# Substitutions in a nanobody against an EthD domain-containing protein

The nanobody covers a surface of a Gammaproteobacteria EthD domain-containing protein where aromatic strand residues meet helices bearing both hydrophobic and charged side chains. All structures and outcomes here are computed predictions rather than measurements, and real binding may differ.

Target sequence: MLGFAHGQMVTGRHSSRQDMSMIRYINCIRKRADISIEEFREYWCGAEYRELLDRVAGYYQATRYSRNLTLRVEMGDRLISDRGMDEPYDGTLEFYWESARQLATLYDSEEAKALAEQLNKYQGEFIDIARSTAFFTENEAE

Starting nanobody: DVQLQESGGGLVQAGGSLRLSCAASGSTDGIYEMGWWRQAPGKEREFVARIIILVPTKLADSVKGRFTISIDSAENTLALQMNRLKPEDTAVYYCFAAGRREYWGQGTQVTVSS

In silico complex, binder last:
């Protein structure tokens, strides 16, 4: 019996590698101070945001995206204080491309501009844009 | 890698228009930003306009309402439409792209006469 079906993996790896050059957009966000955490979660987890993100991801041919919420537990507080780190973000929005080729030919046109404007405007309803940041990354080769 | 070549510069009267083009050749995979910078004689290079994927288009305050930036992905060209040109717009205009590295064109001269 192979352990694959039981959630156990054969420890051997395929000869294939995970060192492909993947591009990622990472948007680290902070909640607006003038809304409650419950209101923020309604926007963040809501269908309106998902529908907009689906359109954006589809246009840019992102392989996927994820919306991640920062866990706010006692251990997280010690991580910050023990290392003298800044206050964490409230979550991240991440878009993934498995190959840089998916990106280079798709960012032109008035539609791209309109989508970026719609995303920025919608996020402004619950995200403190000025205290948030965003950047692109490439995964480290093994 | 990527090579950028600007065209469309020249001499124009104040109030006139020019359209700059930047042809990108080579491997453009992974380029997430393209834009225009300019450098007037004796001054540092300054930002004019840029397009970053997922991000609203940005123009420098000094050119808002007069300049428009666009990308034609089928031709791999970046364009800057410059209207209502002023003598202060006189500069060498550089095409810029960013991905794994930053890439710069050779520049094209724009001269706006009074």
């Amino acid at each position: 019996m192979l352990g694959f079906a039981h959630g156990q993996m054969v420890t051997g790896r395929h000869s294939s590698r995970q060192d492909m050059s993947m591009i990622r957009y990472i948007n680290c966000i902070r909640k607006r101070a003038d809304i409650s955490i419950e209101e923020f979660r309604e926007y963040w987890c809501g269908a309106e945001y998902r529908e907009l993100l689906d359109r954006v991801a589809g246009y840019y041919q992102a392989t996927r995206y994820s919306r991640n919420l920062t866990l706010r537990v006692e251990m997280g507080d010690r991580l910050i204080s023990d290392r003298g780190m800044d206050e964490p973000y409230d979550g991240t929005l991440e878009f993934y491309w498995e190959s840089a080729r998916q990106l280079a030919t798709l960012y032109d046109s008035e539609e791209a501009k309109a989508l970026a404007e719609q995303l920025n405007k919608y996020q402004g309803e619950f995200i403190d844009i000025a205290r948030s940041t965003a950047f692109f990354t490439e995964n480290e080769a093994e | 890698d990527v090579q950028l070549q600007e065209s469309g510069g020249g001499l124009v009267q104040a109030g006139g228009s020019l359209r700059l083009s930047c042809a990108a050749s080579g491997s453009t995979d992974g380029i997430y930003e393209m834009g225009w910078w300019r450098q007037a004689p004796g001054k540092e290079r300054e930002f004019v306009a840029r397009i970053i994927i997922l991000v609203p288009t940005k123009l420098a305050d000094s050119v808002k309402g007069r300049f428009t930036i666009s990308i034609d992905s089928a031709e791999n060209t970046l364009a800057l439409q410059m209207n209502r040109l002023k003598p202060e717009d006189t500069a060498v205009y550089y095409c810029f792209a960013a991905g794994r590295r930053e890439y710069w064109g050779q520049g094209t001269q724009v001269t706006v006469s009074s």

Numbering is sequential along each chain, without an antibody scheme, and residues belong to the binder unless labelled as the target's. Initially, CDR1 lies against target Ala100, Arg101, Tyr107 and Phe136, while Ile53 and Leu54 of CDR2 reach an aromatic patch that includes target Tyr25, Tyr60, Phe95 and Trp97. Each round modifies the best design so far, called the template, and is compared with it.

Round 1. Tyr32Phe in CDR1, with Ile51Arg and Leu54Ile in CDR2, is computed to be favorable. Lacking the hydroxyl, Phe32 keeps target Phe136 and adds target Leu103. Arg51 forms a salt bridge with target Asp108, where isoleucine only grazed target Tyr107. Ile54 preserves the leucine's contacts and also reaches target Val56. Both hydrophobic fit and charge pairing may contribute, and all three substitutions enter the template.

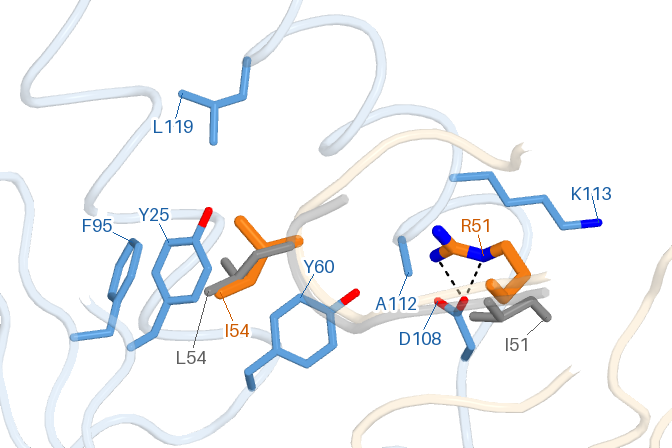
Leu54Ile and Ile51Arg, with old side chains gray, new ones orange, and target residues including Tyr25, Tyr60 and Asp108 blue. Dashes in these pictures mark polar contacts in a single prediction; the text follows the consensus of the predictions, so the two can differ.

Round 2. Thr28Tyr in CDR1 and Arg100Gly in CDR3 are together computed to be favorable. Threonine had no stable partner, whereas Tyr28 rests against target Ala104 and Tyr107 and hydrogen bonds to the latter. Gly100 gives up contact with target Gln18 and a salt bridge to target Glu138. The binder shifts, and Gly30 loses its backbone hydrogen bonds to the target. The new packing may outweigh these losses, and both substitutions are carried forward.

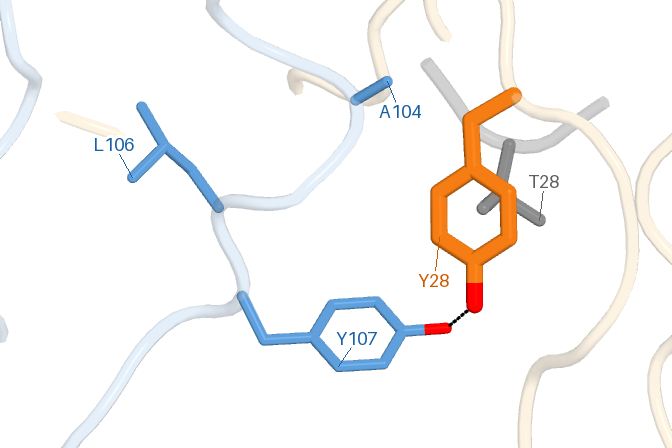
Thr28Tyr beside target Ala104, Leu106 and Tyr107.

Round 3. Combining Asp29Thr, Ile31Val and Arg51Tyr is computed to be strongly unfavorable. Position 29 trades a hydrogen bond to target Gln18 for packing against target Ala100, and position 31 remains peripheral. Tyr51 reaches target Tyr60 and Leu106 but cannot form the salt bridge. The binder moves and framework Ile69 loses its backbone hydrogen bond to target Lys113, so the cost may lie in the overall seating. The template is unchanged.

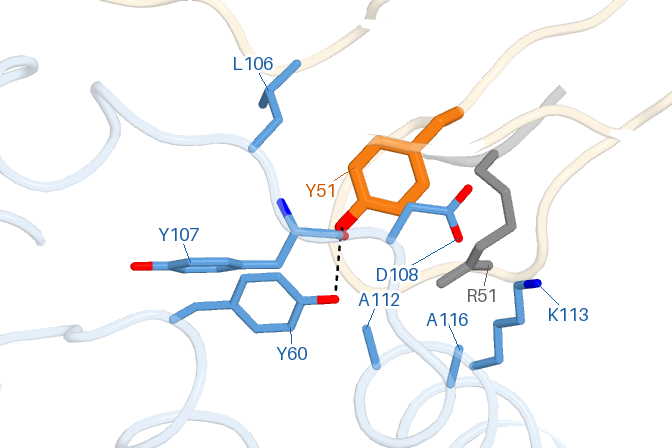
Arg51Tyr among target Tyr60, Leu106, Asp108 and Lys113.

Round 4. For Ile31Asp, Pro56Met and Thr57Val, the effect is computed to be highly unfavorable. In the template, Pro56 lies against target Ala116, Glu117 and Asn120, while Ile31 and Thr57 make only glancing contact. The variant cannot be placed reliably and is dropped. A charge near target Leu103 and Leu106, or the loss of proline's rigidity, could be responsible.

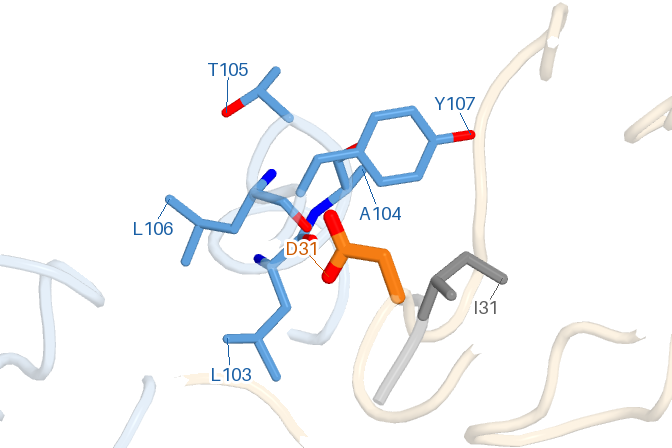
Ile31Asp, overlaid on the template's pose, near target Leu103, Thr105 and Leu106.

Round 5. Tyr28Glu with Arg51Met is computed to be unfavorable. Glu28 loses the ring's contacts with target Ala104 and Tyr107 and merely brushes target Arg101. Met51 still touches target Asp108, without pairing with its charge. As the binder shifts, Met34 and Ile71 gain target Leu106, apparently too little compensation. Neither substitution is kept.

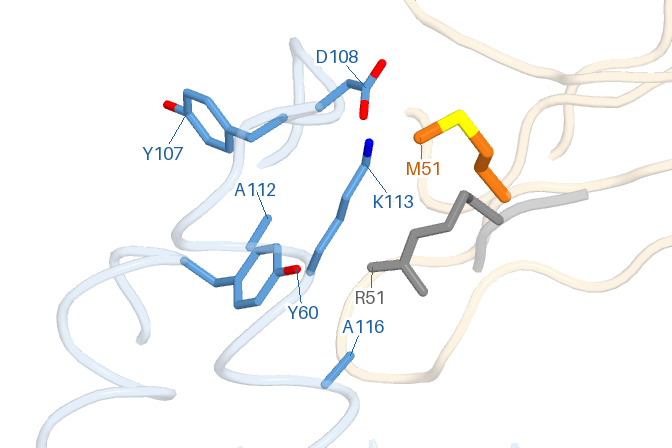
Arg51Met with target Tyr60, Asp108 and Lys113.

Round 6. The variant carrying Tyr28Leu, Val55Ile and Thr57Tyr is computed to be strongly unfavorable. Leucine cannot reproduce the hydrogen bond from Tyr28 to target Tyr107, and the other substitutions enlarge CDR2 residues that scarcely met the target. With no dependable model of the complex, contacts cannot identify the cause. The template stands.

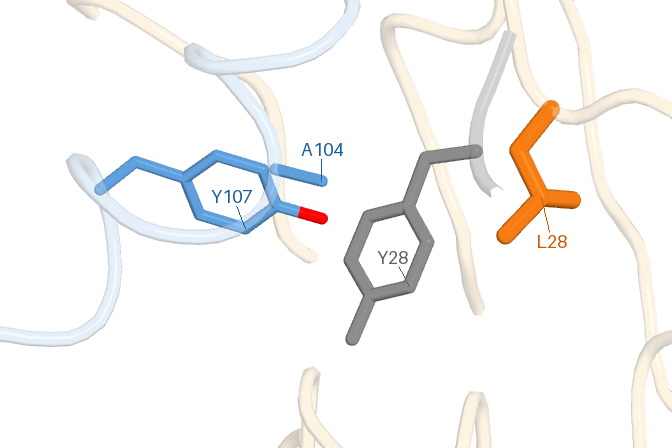
Tyr28Leu next to target Ala104 and Tyr107.

Round 7. Together, Tyr28His, Ile52Val and Val55Ile are computed to be unfavorable. His28 retains target Ala104 but loses both the packing and the hydrogen bond with target Tyr107. Val52 gives up a faint contact with target Phe136, and Ile55 is as marginal as valine was. Reduced contact at position 28 is a plausible cause, though not isolated, and the set is discarded.

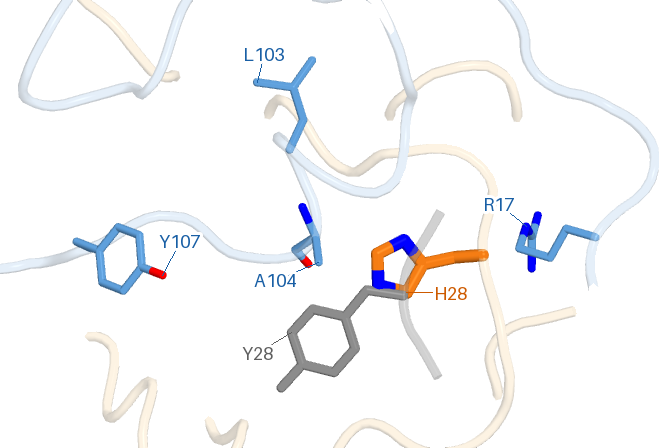
Tyr28His near target Leu103, Ala104 and Tyr107.

Round 8. Ser27Tyr paired with Ile54Pro is computed to be very unfavorable. Ser27 had no consistent contact, but Ile54 sat against target Tyr25, Val56 and Tyr60, with a backbone hydrogen bond to the last. The variant has no well-defined placement and is set aside. Proline has less reach, lacks an amide hydrogen and restricts the backbone, so it may disrupt this part of CDR2.

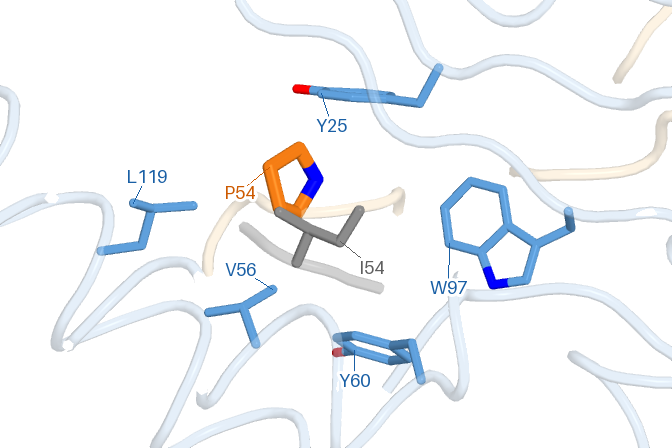
Ile54Pro among target Tyr25, Val56, Tyr60 and Trp97.

Round 9. With Ile31Val, Ile53Leu and Pro56Ala, the outcome is computed to be strongly unfavorable. The template's Ile53 contacts target Tyr60 and Phe136, Pro56 meets the helix around target Glu117, and Ile31 hardly engages. No reliable complex emerges to explain the result, although the mild chemistry of these changes suggests sensitivity to side-chain shape or loop geometry. None is retained.

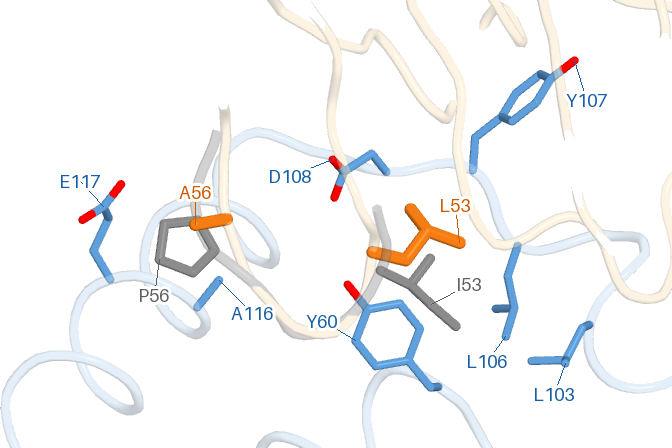
Ile53Leu and Pro56Ala, overlaid on the template's pose, with target Tyr60, Leu103, Ala116 and Glu117.

Round 10. Tyr28Arg, Ile52Val and Val55Glu are jointly computed to be favorable. Arg28 leaves the tyrosine's partners to lie against target Leu106, and Val52 now packs against target Phe136. Glu55 turns a marginal contact with target Tyr25 into packing and a hydrogen bond, as suits a carboxylate near a phenol. Asp29 regains target Arg101 and Gly30 its backbone bond to target Ala100, although Phe32 loses target Ile23 and Pro56 loses target Glu117. Ile52Val also appeared in round 7, so it does not ensure a gain. All three join the template.

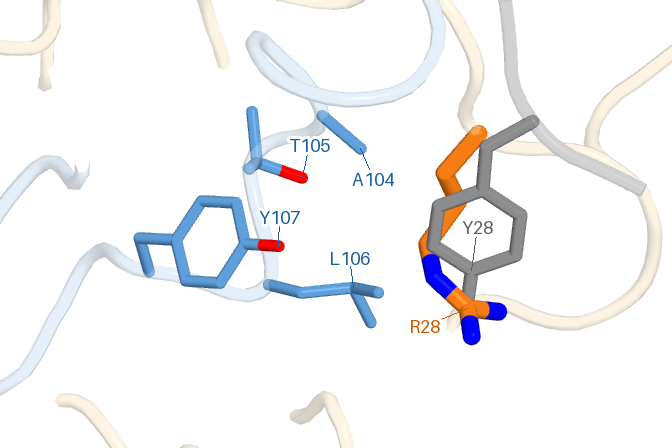
Tyr28Arg beside target Ala104, Thr105, Leu106 and Tyr107.

Round 11. Introducing Arg28Ile and Glu33Tyr into CDR1 is computed to be highly unfavorable. Position 28 moves from target Leu106 to target Leu103, while position 33 stays at the fringe. The binder resettles, separating Arg51, Ile54 and Pro56 from target Lys113, Val56 and Asn120, respectively. These CDR2 losses may outweigh the contacts gained elsewhere, and the template is kept.

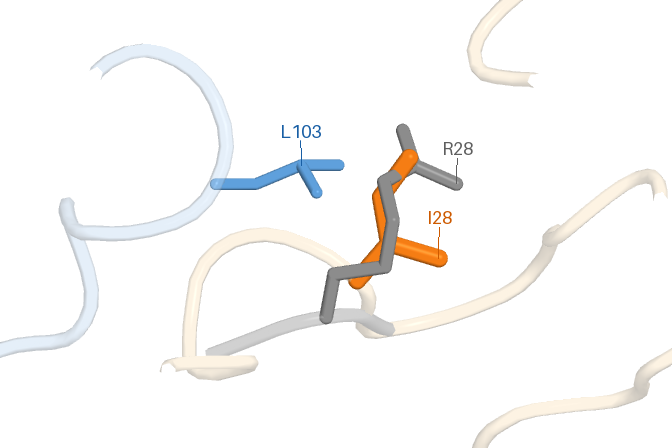
Arg28Ile near target Leu103, with the template overlaid on the new pose.

Round 12. The set Glu33Lys, Glu55Leu and Pro56Gln is computed to be unfavorable. Lys33 remains peripheral, and Leu55 cannot keep the glutamate's hydrogen bond to target Tyr25. Gln56 adds target Ala116 and Glu117 and a hydrogen bond to target Asn120, yet the binder shifts and both Arg51 and Ile69 release target Lys113. The new contacts seem not to repay those lost, and the variant is dropped.

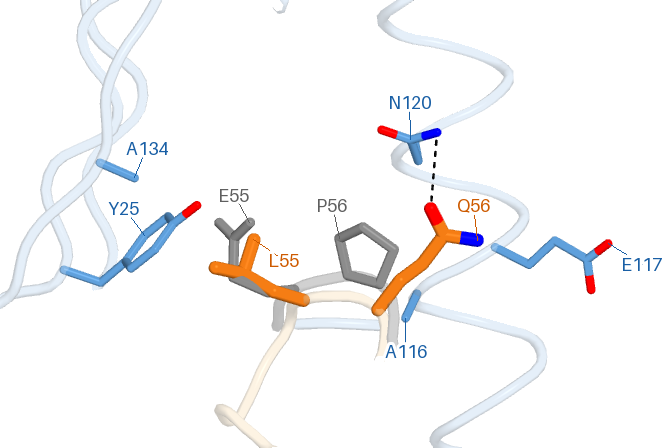
Pro56Gln and Glu55Leu with target Tyr25, Ala116, Glu117 and Asn120.

Round 13. Arg28Thr, Phe32Tyr and Ile54Met are computed to be strongly unfavorable as a group. Thr28 exchanges packing against target Leu106 for a hydrogen bond to the backbone of target Ala104, and Tyr32 loses target Leu103. Met54 keeps the isoleucine's partners and adds target Trp97, but Arg51 and Ile69 again part from target Lys113. Extra reach into the aromatic patch may matter less than the surrounding fit. The template stays.

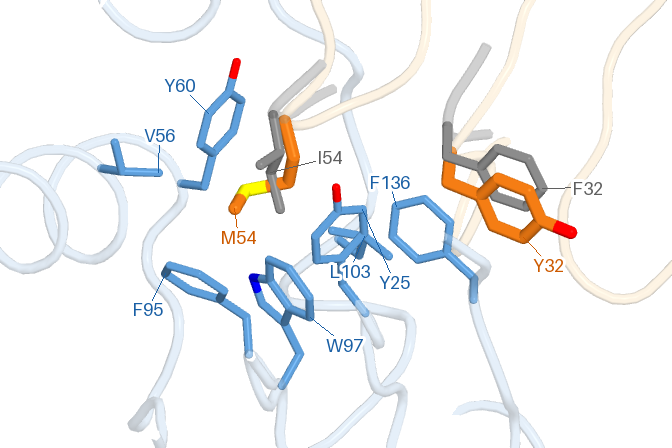
Ile54Met and Phe32Tyr among target Tyr60, Trp97, Leu103 and Phe136.

Round 14. The neighboring substitutions Ile31Phe and Phe32Asn are computed to be very unfavorable. Position 31 loses its main-chain hydrogen bond with target Thr105, and the small, polar Asn32 keeps target Phe136 but not target Leu103. In the shifted complex, Ile71 gains contacts while Arg51 and Ile69 lose target Lys113. CDR1 probably fits this hydrophobic surface less well, and neither change is adopted.

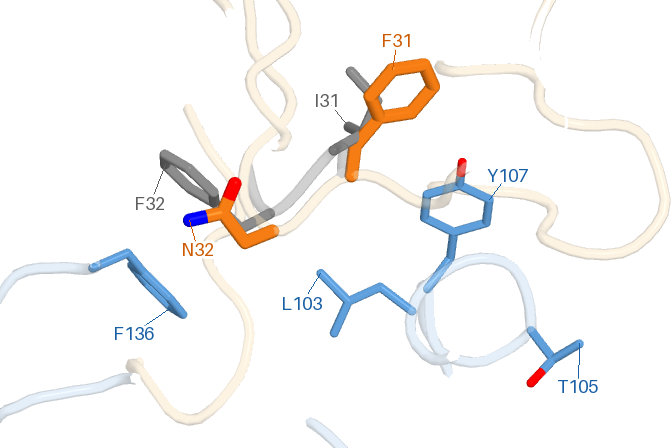
Phe32Asn and Ile31Phe near target Leu103, Thr105 and Phe136.

Round 15. For Arg28Trp, Ile31Arg and Ile53Val, the result is computed to be highly unfavorable. Trp28 finds no lasting partner in place of target Leu106, Arg31 bonds to target Ala104 instead of target Thr105, and the shorter Val53 trades target Trp97 for target Tyr107. The binder moves, Phe32 gains packing, and Asp29 and Gly30 lose target Arg101 and Ala100, respectively. Disturbance of both loops is a likely cost, and the template is retained.

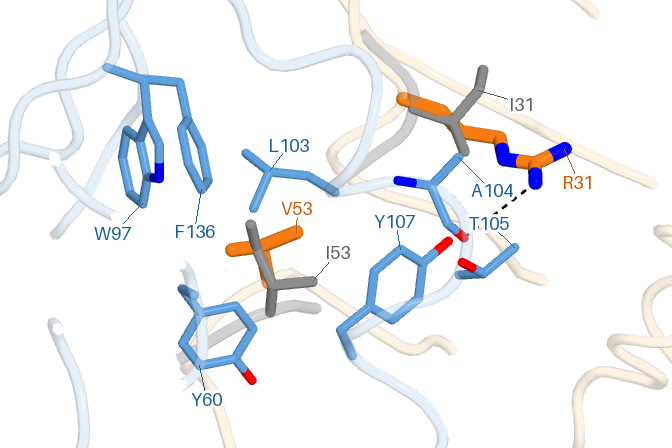
Ile53Val and Ile31Arg with target Tyr60, Trp97, Ala104 and Thr105.

Round 16. Phe32Tyr with Arg51Ile is computed to be about neutral. Tyr32 keeps target Phe136 but loses target Leu103. Ile51 only skims target Ser109, giving up the arginine's contacts with target Tyr60, Asp108 and Lys113, while Ile71 gains target Leu106. The contacts do not readily explain this tolerance, which suggests that the salt bridge is dispensable here. The template remains as it is.

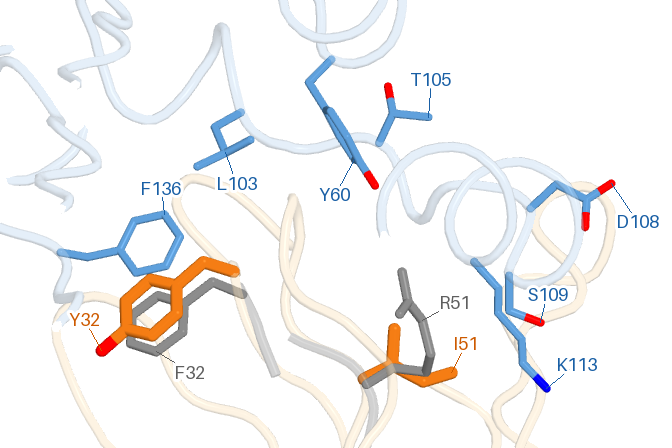
Phe32Tyr and Arg51Ile among target Leu103, Asp108, Ser109 and Phe136.

Round 17. In combination, Arg28Ser, Asp29Pro and Pro56Ala are computed to be strongly unfavorable. Ser28 no longer reaches target Leu106, Pro29 forfeits a salt bridge with target Arg101, and Ala56 loses target Asn120. The binder also shifts, breaking the contacts of Arg51 and Ile69 with target Lys113. Thinner contact across both loops probably accounts for the result, and nothing is carried forward.

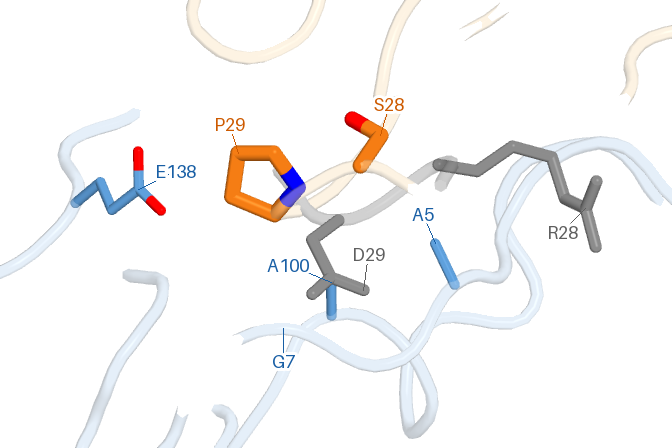
Asp29Pro and Arg28Ser with target Ala100 and Glu138, the template overlaid on the new pose.

Round 18. Arg51Asp plus Ile53Tyr is computed to be unfavorable. Tyr53 keeps the isoleucine's packing, adds target Tyr107 and hydrogen bonds to the backbone of target Leu103 and Thr105. Asp51, however, makes almost no contact, and both it and Ile71 lose target Asp108. Because isoleucine is tolerated at position 51, repulsion between aspartates or the bulk of Tyr53 is a likelier cause than the missing salt bridge alone. The template is unchanged.

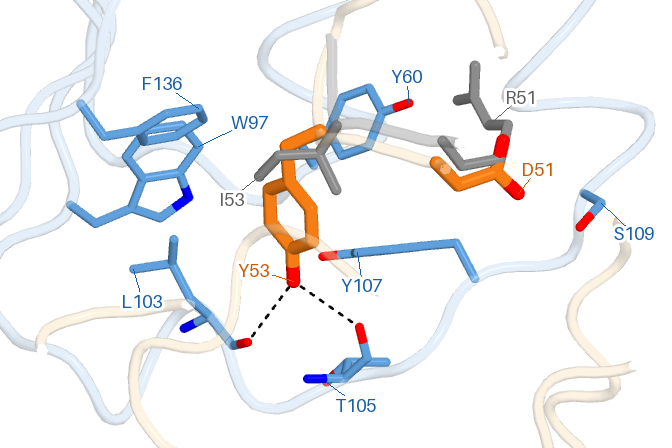
Ile53Tyr and Arg51Asp near target Trp97, Leu103, Thr105 and Ser109.

The best design overall is the template from round 10, computed to be far more favorable than the start. It carries Thr28Arg, Tyr32Phe, Ile51Arg, Ile52Val, Leu54Ile, Val55Glu and Arg100Gly.

Final nanobody: DVQLQESGGGLVQAGGSLRLSCAASGSRDGIFEMGWWRQAPGKEREFVARRVIIEPTKLADSVKGRFTISIDSAENTLALQMNRLKPEDTAVYYCFAAGGREYWGQGTQVTVSS

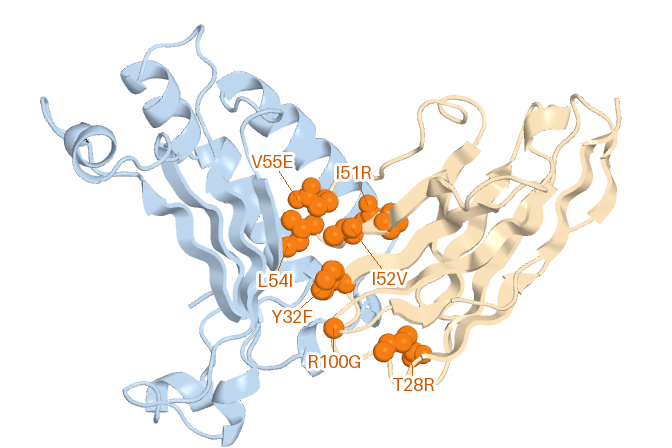
The whole final complex, with the target pale blue, the binder pale orange and side chains that differ from the start as orange spheres.

Since no substitution is tested alone, the target's preferences are inferences. The predictions favor a hydrophobic CDR2 center of beta-branched side chains, with Val52, Ile53 and Ile54 covering target Tyr25, Val56, Tyr60, Phe95, Trp97, Leu103 and Phe136. Beside it, they favor a hydrogen-bond acceptor such as Glu55 for target Tyr25, and proline at position 56. Arg51 complements target Asp108 and Phe32 meets target Leu103 and Phe136, although isoleucine and tyrosine at these respective positions together do about as well.

In CDR1, the predictions favor arginine or tyrosine at position 28, Asp29 opposite target Arg101, and Gly30 and Ile31 placed for backbone bonds to target Ala100 and Thr105. The framework contributes through Ile69 and Ile71, whereas the CDR3 salt bridge appears unnecessary. The predictions disfavor combinations that replace Asp29, Ile31, Ile53 or Pro56, put proline or methionine at position 54, or place an acid at position 51. They also disfavor variants that lose the backbone bond from Ile69 to target Lys113, even when new contacts form elsewhere.